Designing a minibinder for lactate racemase

The target is lactate racemase from Eubacteriales, possibly a single domain of it: MRHNVYFSIIPKKPADIAISTNGGYPLDQNMYQSVKGMTAAEAACKNGGIIIMVSNCGDGHGGEGFYQALKNCESPQSLMDEILKIPQDETKPDQWEYQIQSRILMHHKVIYVMCEEYRAMAEEMGFETASDVNEALKRALDETGSGAHIAVIPDGVSVMVEKNQCGESQEF

The starting binder has 63 residues: GHHRSEEELRAEFKRLKREFFQKDLKERLKKHGGDPSPQERAALAANAMVKAAKQARKIVLAQ

Folding the sequences together gives this model.
Amino acid sequence: MRHNVYFSIIPKKPADIAISTNGGYPLDQNMYQSVKGMTAAEAACKNGGIIIMVSNCGDGHGGEGFYQALKNCESPQSLMDEILKIPQDETKPDQWEYQIQSRILMHHKVIYVMCEEYRAMAEEMGFETASDVNEALKRALDETGSGAHIAVIPDGVSVMVEKNQCGESQEF
Amino acid sequence: GHHRSEEELRAEFKRLKREFFQKDLKERLKKHGGDPSPQERAALAANAMVKAAKQARKIVLAQ
């Protein structure tokens, strides 16, 4: 009965819905740090798919430059277009981070499962939010259909190390 | 006393996830005959991640 319960949910091919985490406190303390775990979901999720990011973010955004860039852009695409105009020797504060975040948002809807205090802030930055992973998953399934392939990535940082896709499985 | 390293924090989070998932899966199987659907398994796994994060916070903040 202790067979690997994850094999039916975590396919090798791109998923319609990818659920990731940045680990527990203090690793999940802000949105800036959570971009790392989100790249694991990005790697598993097809373009146009939905990323559900489980991260409490009790300390808020984690970087003023990161926050302001995402809040003030007209779109993730427009922010990326502006980034590409910046000479490499004139890189702005937090640019690496909001560049990665913009790339993800250009191709995915992101639903943060996070603390209540910062949901409005996250929505200003271009994310959807949810208090509850069941609500996030239900919303995602309503959009993608009942046949959606779902990847659950239990350790976002470990998945980044395994980008070569050598057939390893991660068990809960 | 030592401050926990990132590696120790991730290992503990992974252990907690496994414990919460197995506990919740057992309870689901007791209440409903048959195996959970893939979507139910994803929900159980995702909820185990949430529970593990809350428990890890309590442990870290108590030190």
């Amino acid at each position: 009965m202790r067979h690997n319960v994850y094999f039916s949910i975590i396919p090798k091919k791109p998923a319609d819905i990818a659920i990731s985490t940045n680990g527990g406190y203090p690793l999940d303390q802000n949105m800036y740090q959570s971009v790392k775990g989100m790249t694991a979901a990005e790697a598993a999720c097809k373009n146009g798919g939905i990323i559900i990011m489980v991260s409490n973010c009790g300390d808020g955004h984690g970087g003023e430059g990161f926050y302001q860039a995402l809040k003030n852009c007209e779109s993730p695409q427009s922010l990326m277009d502006e980034i590409l105009k910046i000479p490499q020797d004139e890189t702005k504060p937090d640019q690496w981070e909001y560049q990665i975040q913009s790339r993800i948002l250009m191709h995915h809807k992101v639903i943060y499962v996070m603390c209540e205090e910062y949901r409005a802030m996250a929505e200003e930055m271009g994310f959807e939010t949810a208090s509850d992973v069941n609500e996030a998953l239900k919303r995602a399934l309503d959009e993608t259909g009942s046949g959606a392939h779902i990847a659950v990535i239990p350790d976002g940082v470990s998945v980044m190390v395994e980008k070569n896709q050598c057939g390893e499985s991660q068990e809960f | 006393g030592h401050h926990r390293s990132e590696e120790e924090l991730r290992a503990e989070f992974k252990r907690l996830k496994r414990e919460f998932f197995q506990k919740d899966l057992k309870e689901r199987l007791k209440k409903h005959g048959g195996d959970p659907s893939p979507q139910e398994r994803a929900a159980l796994a995702a909820n185990a991640m949430v529970k593990a994060a809350k428990q890890a916070r309590k442990i870290v903040l108590a030190q």

Every structure and outcome here is a computer prediction, and nothing has been measured in the lab.

Step 1. We make two replacements in the binder, E6L and A53R, and the pair scores far below the starting design. E6, on the first helix, lay against the target's L27, while A53, on the second, just grazed the target's G24, Y25 and D28. The variant has no reliable predicted placement. A long, charged arginine may be hard to accommodate there, but we cannot separate the two changes. The start remains the running best.

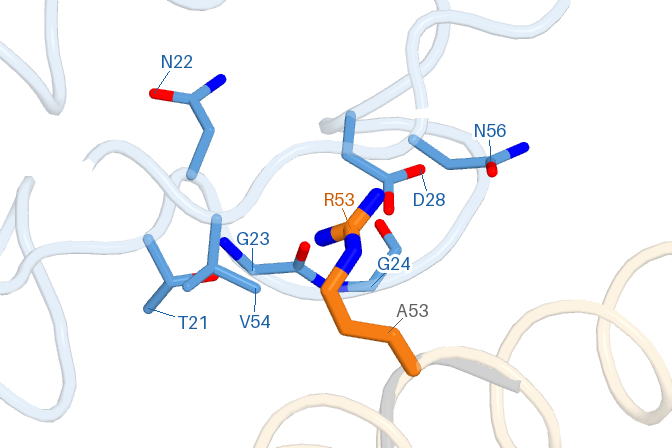
A53R near target T21, G23, G24 and D28, with the variant laid onto the earlier pose; the old side chain is gray, the new one orange and the target's residues blue. Throughout, dashed lines are the polar contacts of just the one model drawn; the description keeps to bonds found in a majority of the models.

Step 2. Next come K17Y and D24N, both on the first helix, and together they score far above the running best. Like the lysine, Y17 rests against target P154 and hydrogen-bonds to its backbone, though it gives up target F172. Binder position 24 has no lasting contact before or after. The whole binder shifts: its R10 gains target P26, its F13 trades target T21 and G23 for Y25, its K14 bonds to target S158, and its E6 leaves target L27. A ring may suit the proline surface, but the credit belongs to the pair, and we keep both.

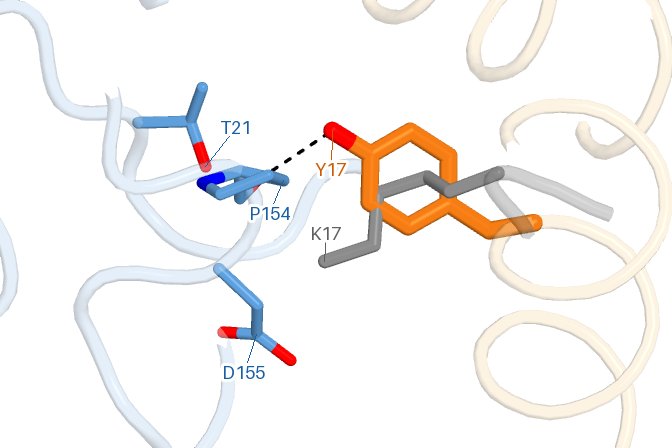
K17Y beside target T21, P154 and D155, with the old binder laid onto the new pose.

Step 3. F13N scores above the running best. The phenylalanine lay against target G24 and Y25; the asparagine still touches Y25 and adds a hydrogen bond to its backbone. This glycine-rich loop plausibly offers more to a small amide than to a bare ring. Elsewhere, binder Y17 gains target G23 and binder M49 takes over target V152 from A45, while binder M49 and V50 lose target V54 and V133, respectively. N13 is carried forward.

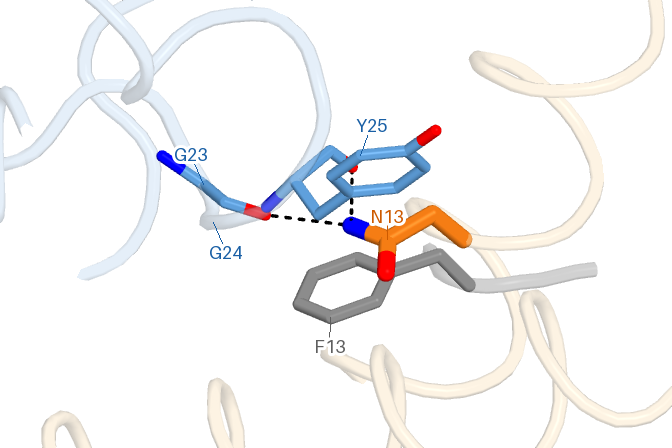
F13N beside target G23, G24 and Y25.

Step 4. With R18E, the design scores level with the running best. The arginine, on the first helix, touched target F7 and formed a salt bridge with target D155. The glutamate puts a like charge near that aspartate, so you might expect a penalty. Seeing none, we infer that the bridge contributes little. R18 stays.

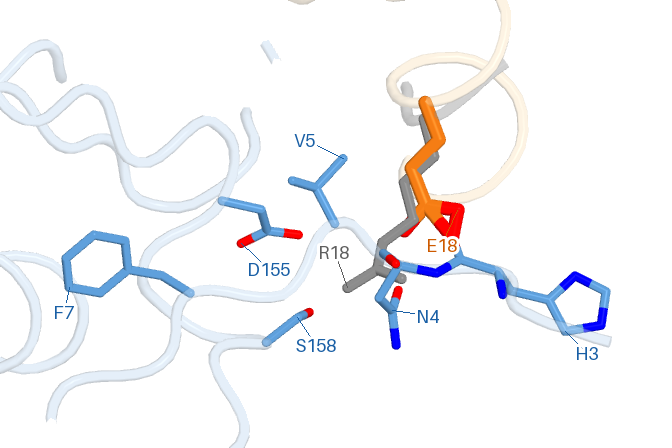
R18E near target F7, D155 and S158.

Step 5. Now we combine N13Q and N47L, and the result scores far below the running best. Binder N13 bonded to the backbone of target Y25, and binder N47, on the second helix, to target N134. The variant cannot be placed with confidence. Glutamine may be too long for the first bond, and leucine's side chain cannot make the second, but either or both could be responsible. We retain both asparagines.

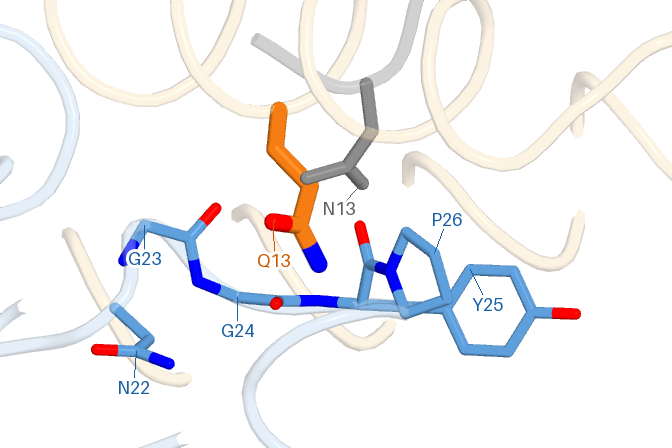
N13Q near target G23, G24 and Y25, with the variant laid onto the earlier pose.

Step 6. Y17K with Q22I lands far below the running best. Binder Y17 contacted target G23 and P154 and bonded to the latter's backbone, whereas binder Q22 had no regular partner. No dependable complex emerges. Losing the tyrosine is the natural suspect, yet the starting design did dock with lysine here, and the isoleucine may contribute. Neither replacement is kept.

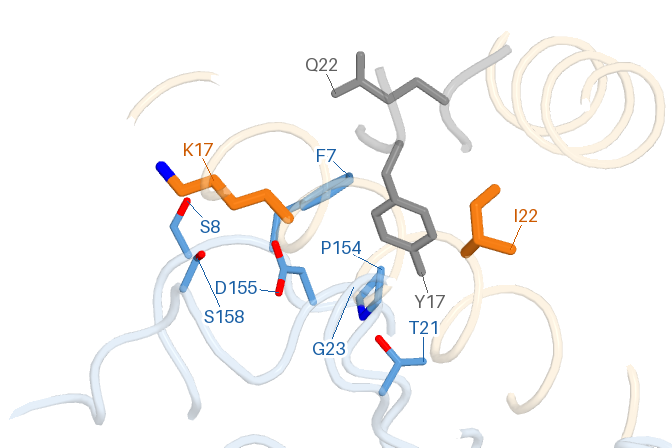
Y17K and Q22I near target F7, G23, P154 and D155, with the variant laid onto the earlier pose.

Step 7. We try A53M, which scores above the running best. The alanine only brushed target G24; methionine reaches target T21, G23, G24 and V54, and binder V50 regains target V133. A flexible, nonpolar side chain seems to fill space that alanine left empty, without bringing in a charge as the arginine of step 1 did. This becomes the running best.

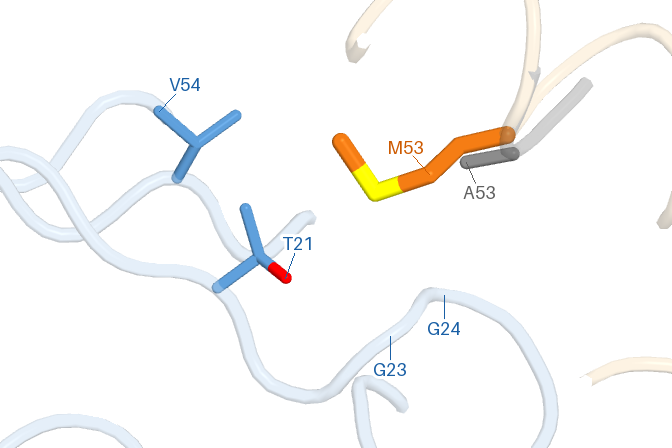
A53M among target T21, G23, G24 and V54.

Step 8. R18K and F21Y together score about even with the running best. By now binder R18 only skims target S158, and lysine finds no consistent partner. Binder F21 covered target V5, F7 and P154, of which tyrosine keeps just P154. Binder P38 also loses its backbone bond to target N4, and binder M49 loses target T21. The contacts do not explain why these losses cost so little. We adopt neither change.

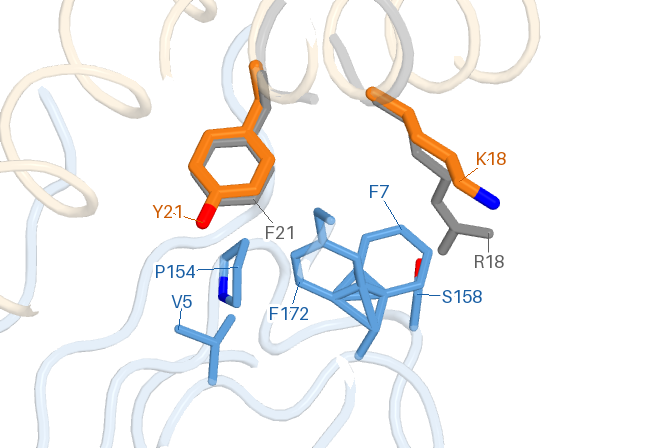
F21Y and R18K near target V5, F7, P154 and S158.

Step 9. What about F21Y alone? It too scores on a par with the running best. Again the tyrosine holds target P154 and lets go of V5 and F7, this time with no losses elsewhere. Those two contacts appear dispensable, and the added hydroxyl brings no evident benefit. F21 remains.

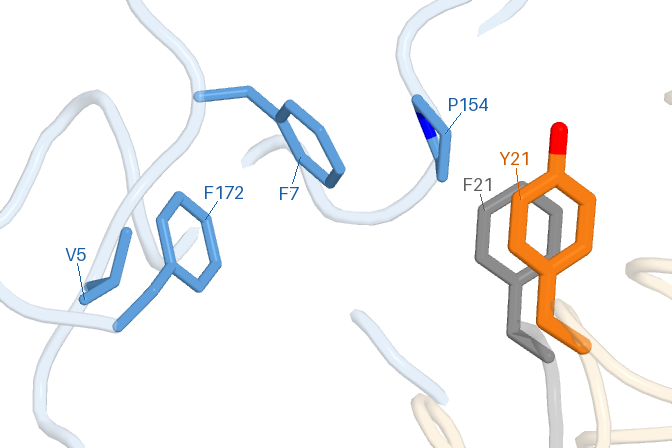
F21Y beside target V5, F7 and P154.

Step 10. The pair L25V and Q39A scores neither above nor below the running best. Binder position 25 stays clear of the target with either residue. Binder Q39, early in the second helix, lay against target L141, S146 and I150 and bonded to the S146 backbone; alanine only grazes target L137, L141 and I150. The bond from binder P38 to target N4 goes too. This end of the helix may matter less than its contacts suggest. We keep the running best.

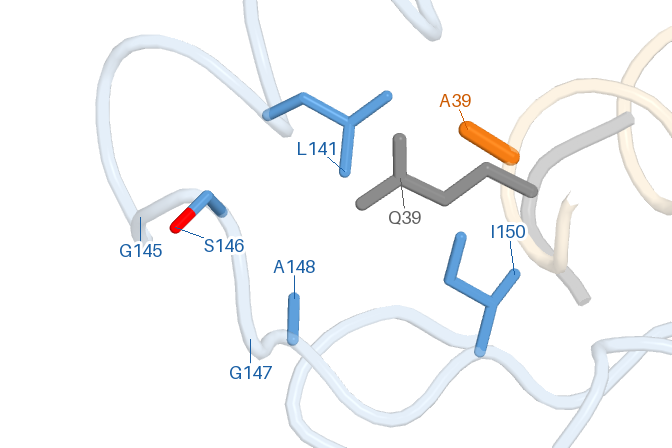
Q39A near target L141, S146 and I150.

Step 11. A46L scores much the same as the running best. On the second helix, leucine extends alanine's contact with target V133 to I19 and L137, a good chemical match for this greasy patch. Binder L9 gains target Y25, but binder N13 loses a bond to the backbone of target G23, P38 its bond to target N4, and M49 its contact with target T21. The gains and losses may cancel. A46 stays.

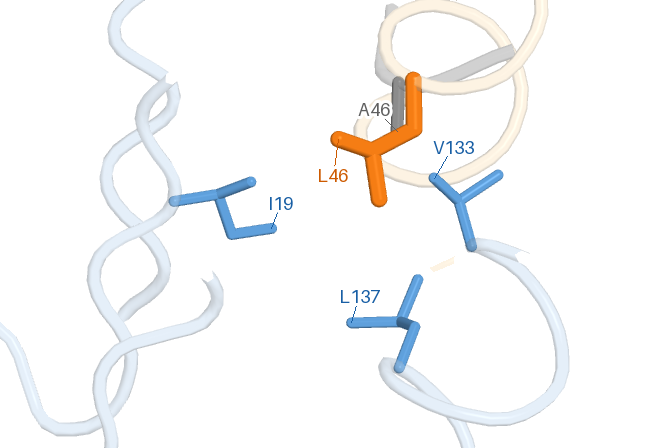
A46L against target I19, V133 and L137.

Step 12. For K14N, the design scores alongside the running best. The lysine's hydrogen bond to target S158 gives way to an asparagine bond to target D155. Binder L9 picks up target Y25 and P26, while binder N13 loses its bond to target G23. One polar contact seems as useful as the other here, and we stay with lysine.

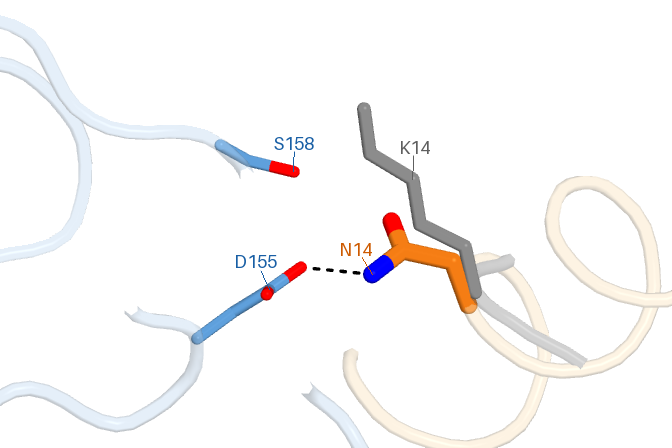
K14N near target D155 and S158.

Step 13. We reverse a charge on the second helix with R41E, and it scores even with the running best. The arginine was only in glancing contact with target R2 and N4, as the glutamate is with target H3. Binder P38 loses its bond to target N4. With so little engagement, charge here apparently counts for little, and the replacement is dropped.

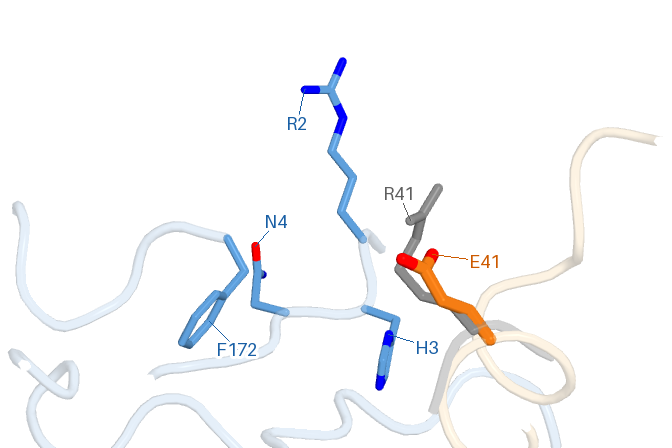
R41E near target R2, H3 and N4.

Step 14. At the same position, R41Y also scores level with the running best. Tyrosine settles against target R2 and V5, a fuller contact than arginine made, and binder P38 again loses its bond to target N4. Added surface along the target's N-terminal loop seems to bring no net return. We keep R41.

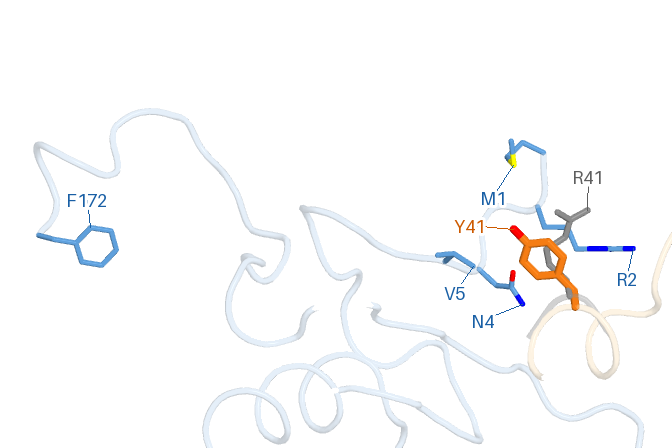
R41Y beside target R2, N4 and V5.

Step 15. F21M scores about the same as the running best. Methionine keeps target F7 and P154 and releases V5. Meanwhile binder Y17 gains target D155, binder Q22 gains target F7, and binder A45 gains target V152. Phenylalanine, tyrosine and methionine all reach P154, suggesting that a sizeable, mostly nonpolar side chain is enough, with or without a ring. F21 is retained.

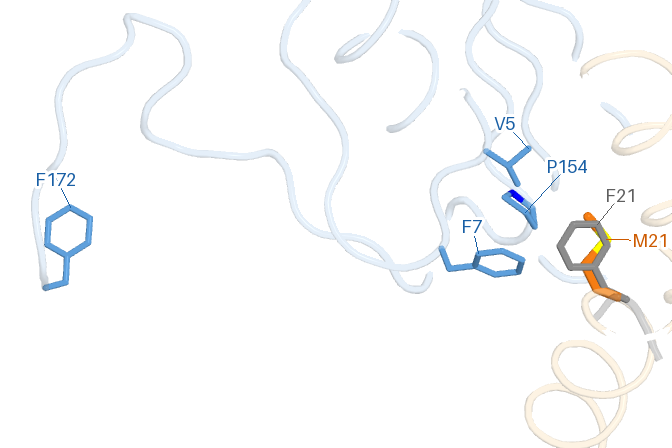
F21M beside target V5, F7 and P154.

Step 16. M53H comes in below the running best. Histidine still touches target T21 and G24, but loses G23 and V54. Binder Y17 also loses target G23, binder M49 swaps target V152 for V54, and binder L9 gains target P26. A stiffer, more polar ring probably fills this space less well than methionine, which we keep.

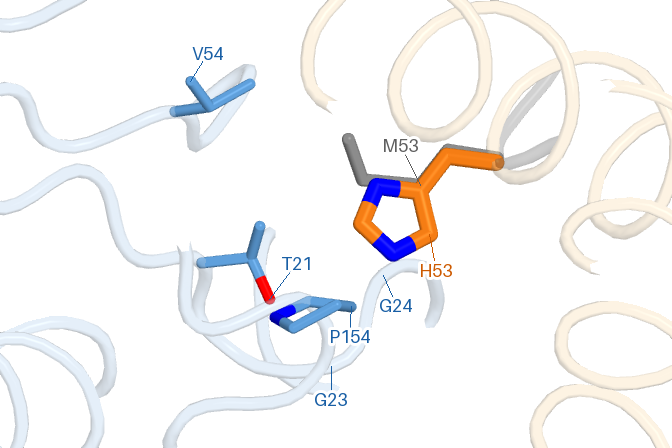
M53H among target T21, G23, G24 and V54.

Step 17. With P38A, the design scores on a par with the running best. The proline, near the start of the second helix, touched target M1 and made a backbone hydrogen bond to target N4; alanine holds neither. That bond has already vanished in several variants without a penalty, so it looks optional. The running best is unchanged.

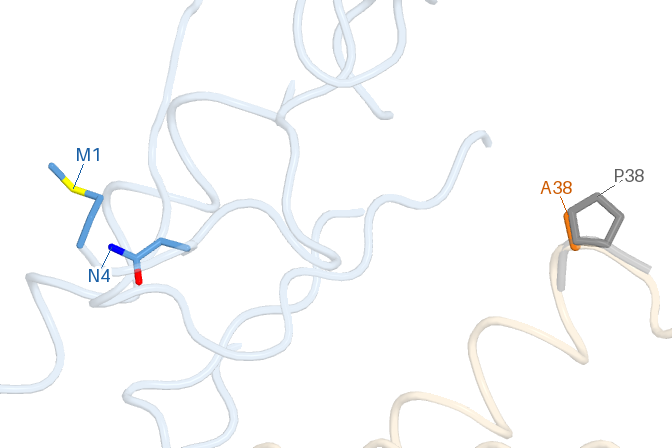
P38A near target M1 and N4.

Step 18. We enlarge two residues on the second helix, A42I and V50F, and the pair scores below the running best. Binder position 42 goes from touching target I150 to touching N4, I150 and V152. Binder position 50 goes from target V133 to V54, V113, D132 and V133, and binder R57 gains a salt bridge with target D28. However, binder Y17 loses target G23, P38 loses its bond to target N4, and A46 loses target V133. The bulk may disturb how the helix sits, though we cannot say which replacement matters. Both are discarded.

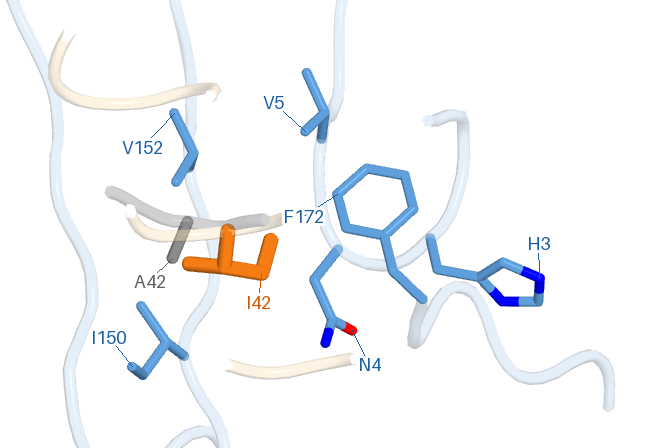
A42I near target N4, I150 and V152.

Step 19. A46R scores far below the running best. The alanine sat against target V133, and with arginine the binder has no trustworthy placement. Since leucine is tolerated here, the likely trouble is forcing a long, charged side chain into a hydrophobic patch. We keep the alanine.

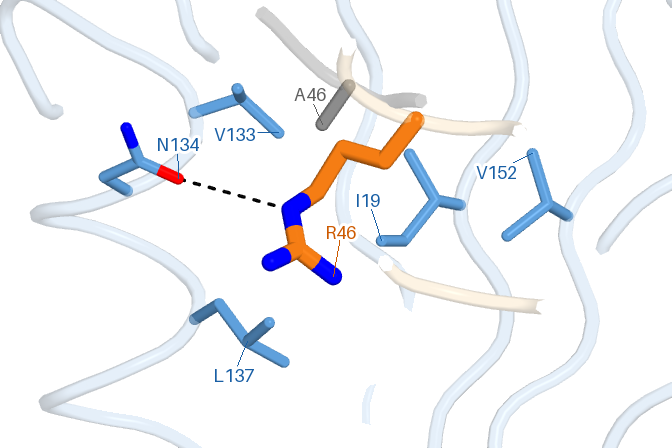
A46R near target I19, V133 and L137, with the variant laid onto the earlier pose.

The overall best is the design from step 7, carrying F13N, K17Y, D24N and A53M. It scores far above the start, and its interface is predicted with confidence.

Its sequence is: GHHRSEEELRAENKRLYREFFQKNLKERLKKHGGDPSPQERAALAANAMVKAMKQARKIVLAQ

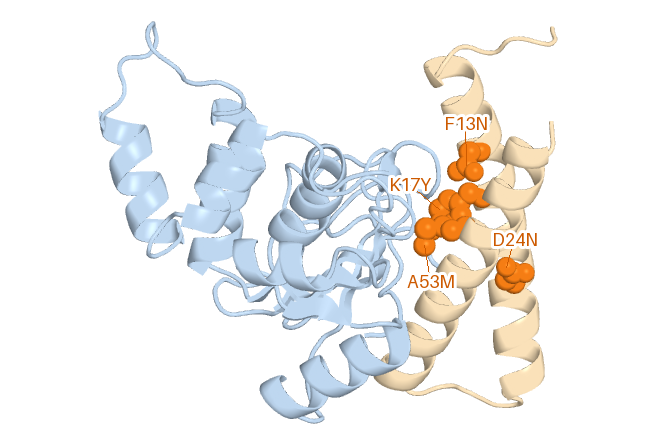
The whole final complex, with the target pale blue, the binder pale orange and the side chains that differ from the start as orange spheres.

So what does this target want? The predictions favor a binder that engages the target's loop around G23 to Y25 from both helices. At binder position 13, they prefer a small amide, asparagine, bonding to the backbone of target G23 and Y25. At binder position 53, they prefer a flexible, nonpolar methionine reaching from that loop to target V54, over either alanine or histidine. They also favor binder Y17, spanning target G23 and P154, though its benefit is seen only together with N24.

Along the second helix, binder A42, A46, M49 and V50 meet a largely nonpolar surface that includes target V133, I150 and V152, and binder N47 bonds to target N134. Binder R57, V60 and L61 lie against target Y25, and binder R10 against target P26 and L27; like M49, these are never varied, so their importance is untested. Binder position 46 accepts alanine or leucine, position 21 accepts several large, mostly nonpolar residues, and positions 14, 18, 25, 38, 39 and 41 tolerate the replacements tried.

The predictions argue against arginine at binder position 46, against enlarging 42 and 50 together, and against the pairs E6L with A53R, N13Q with N47L, and Y17K with Q22I. Extra contacts alone are no guarantee: what they favor is a side chain whose size and polarity fit the site while leaving its neighbours in place.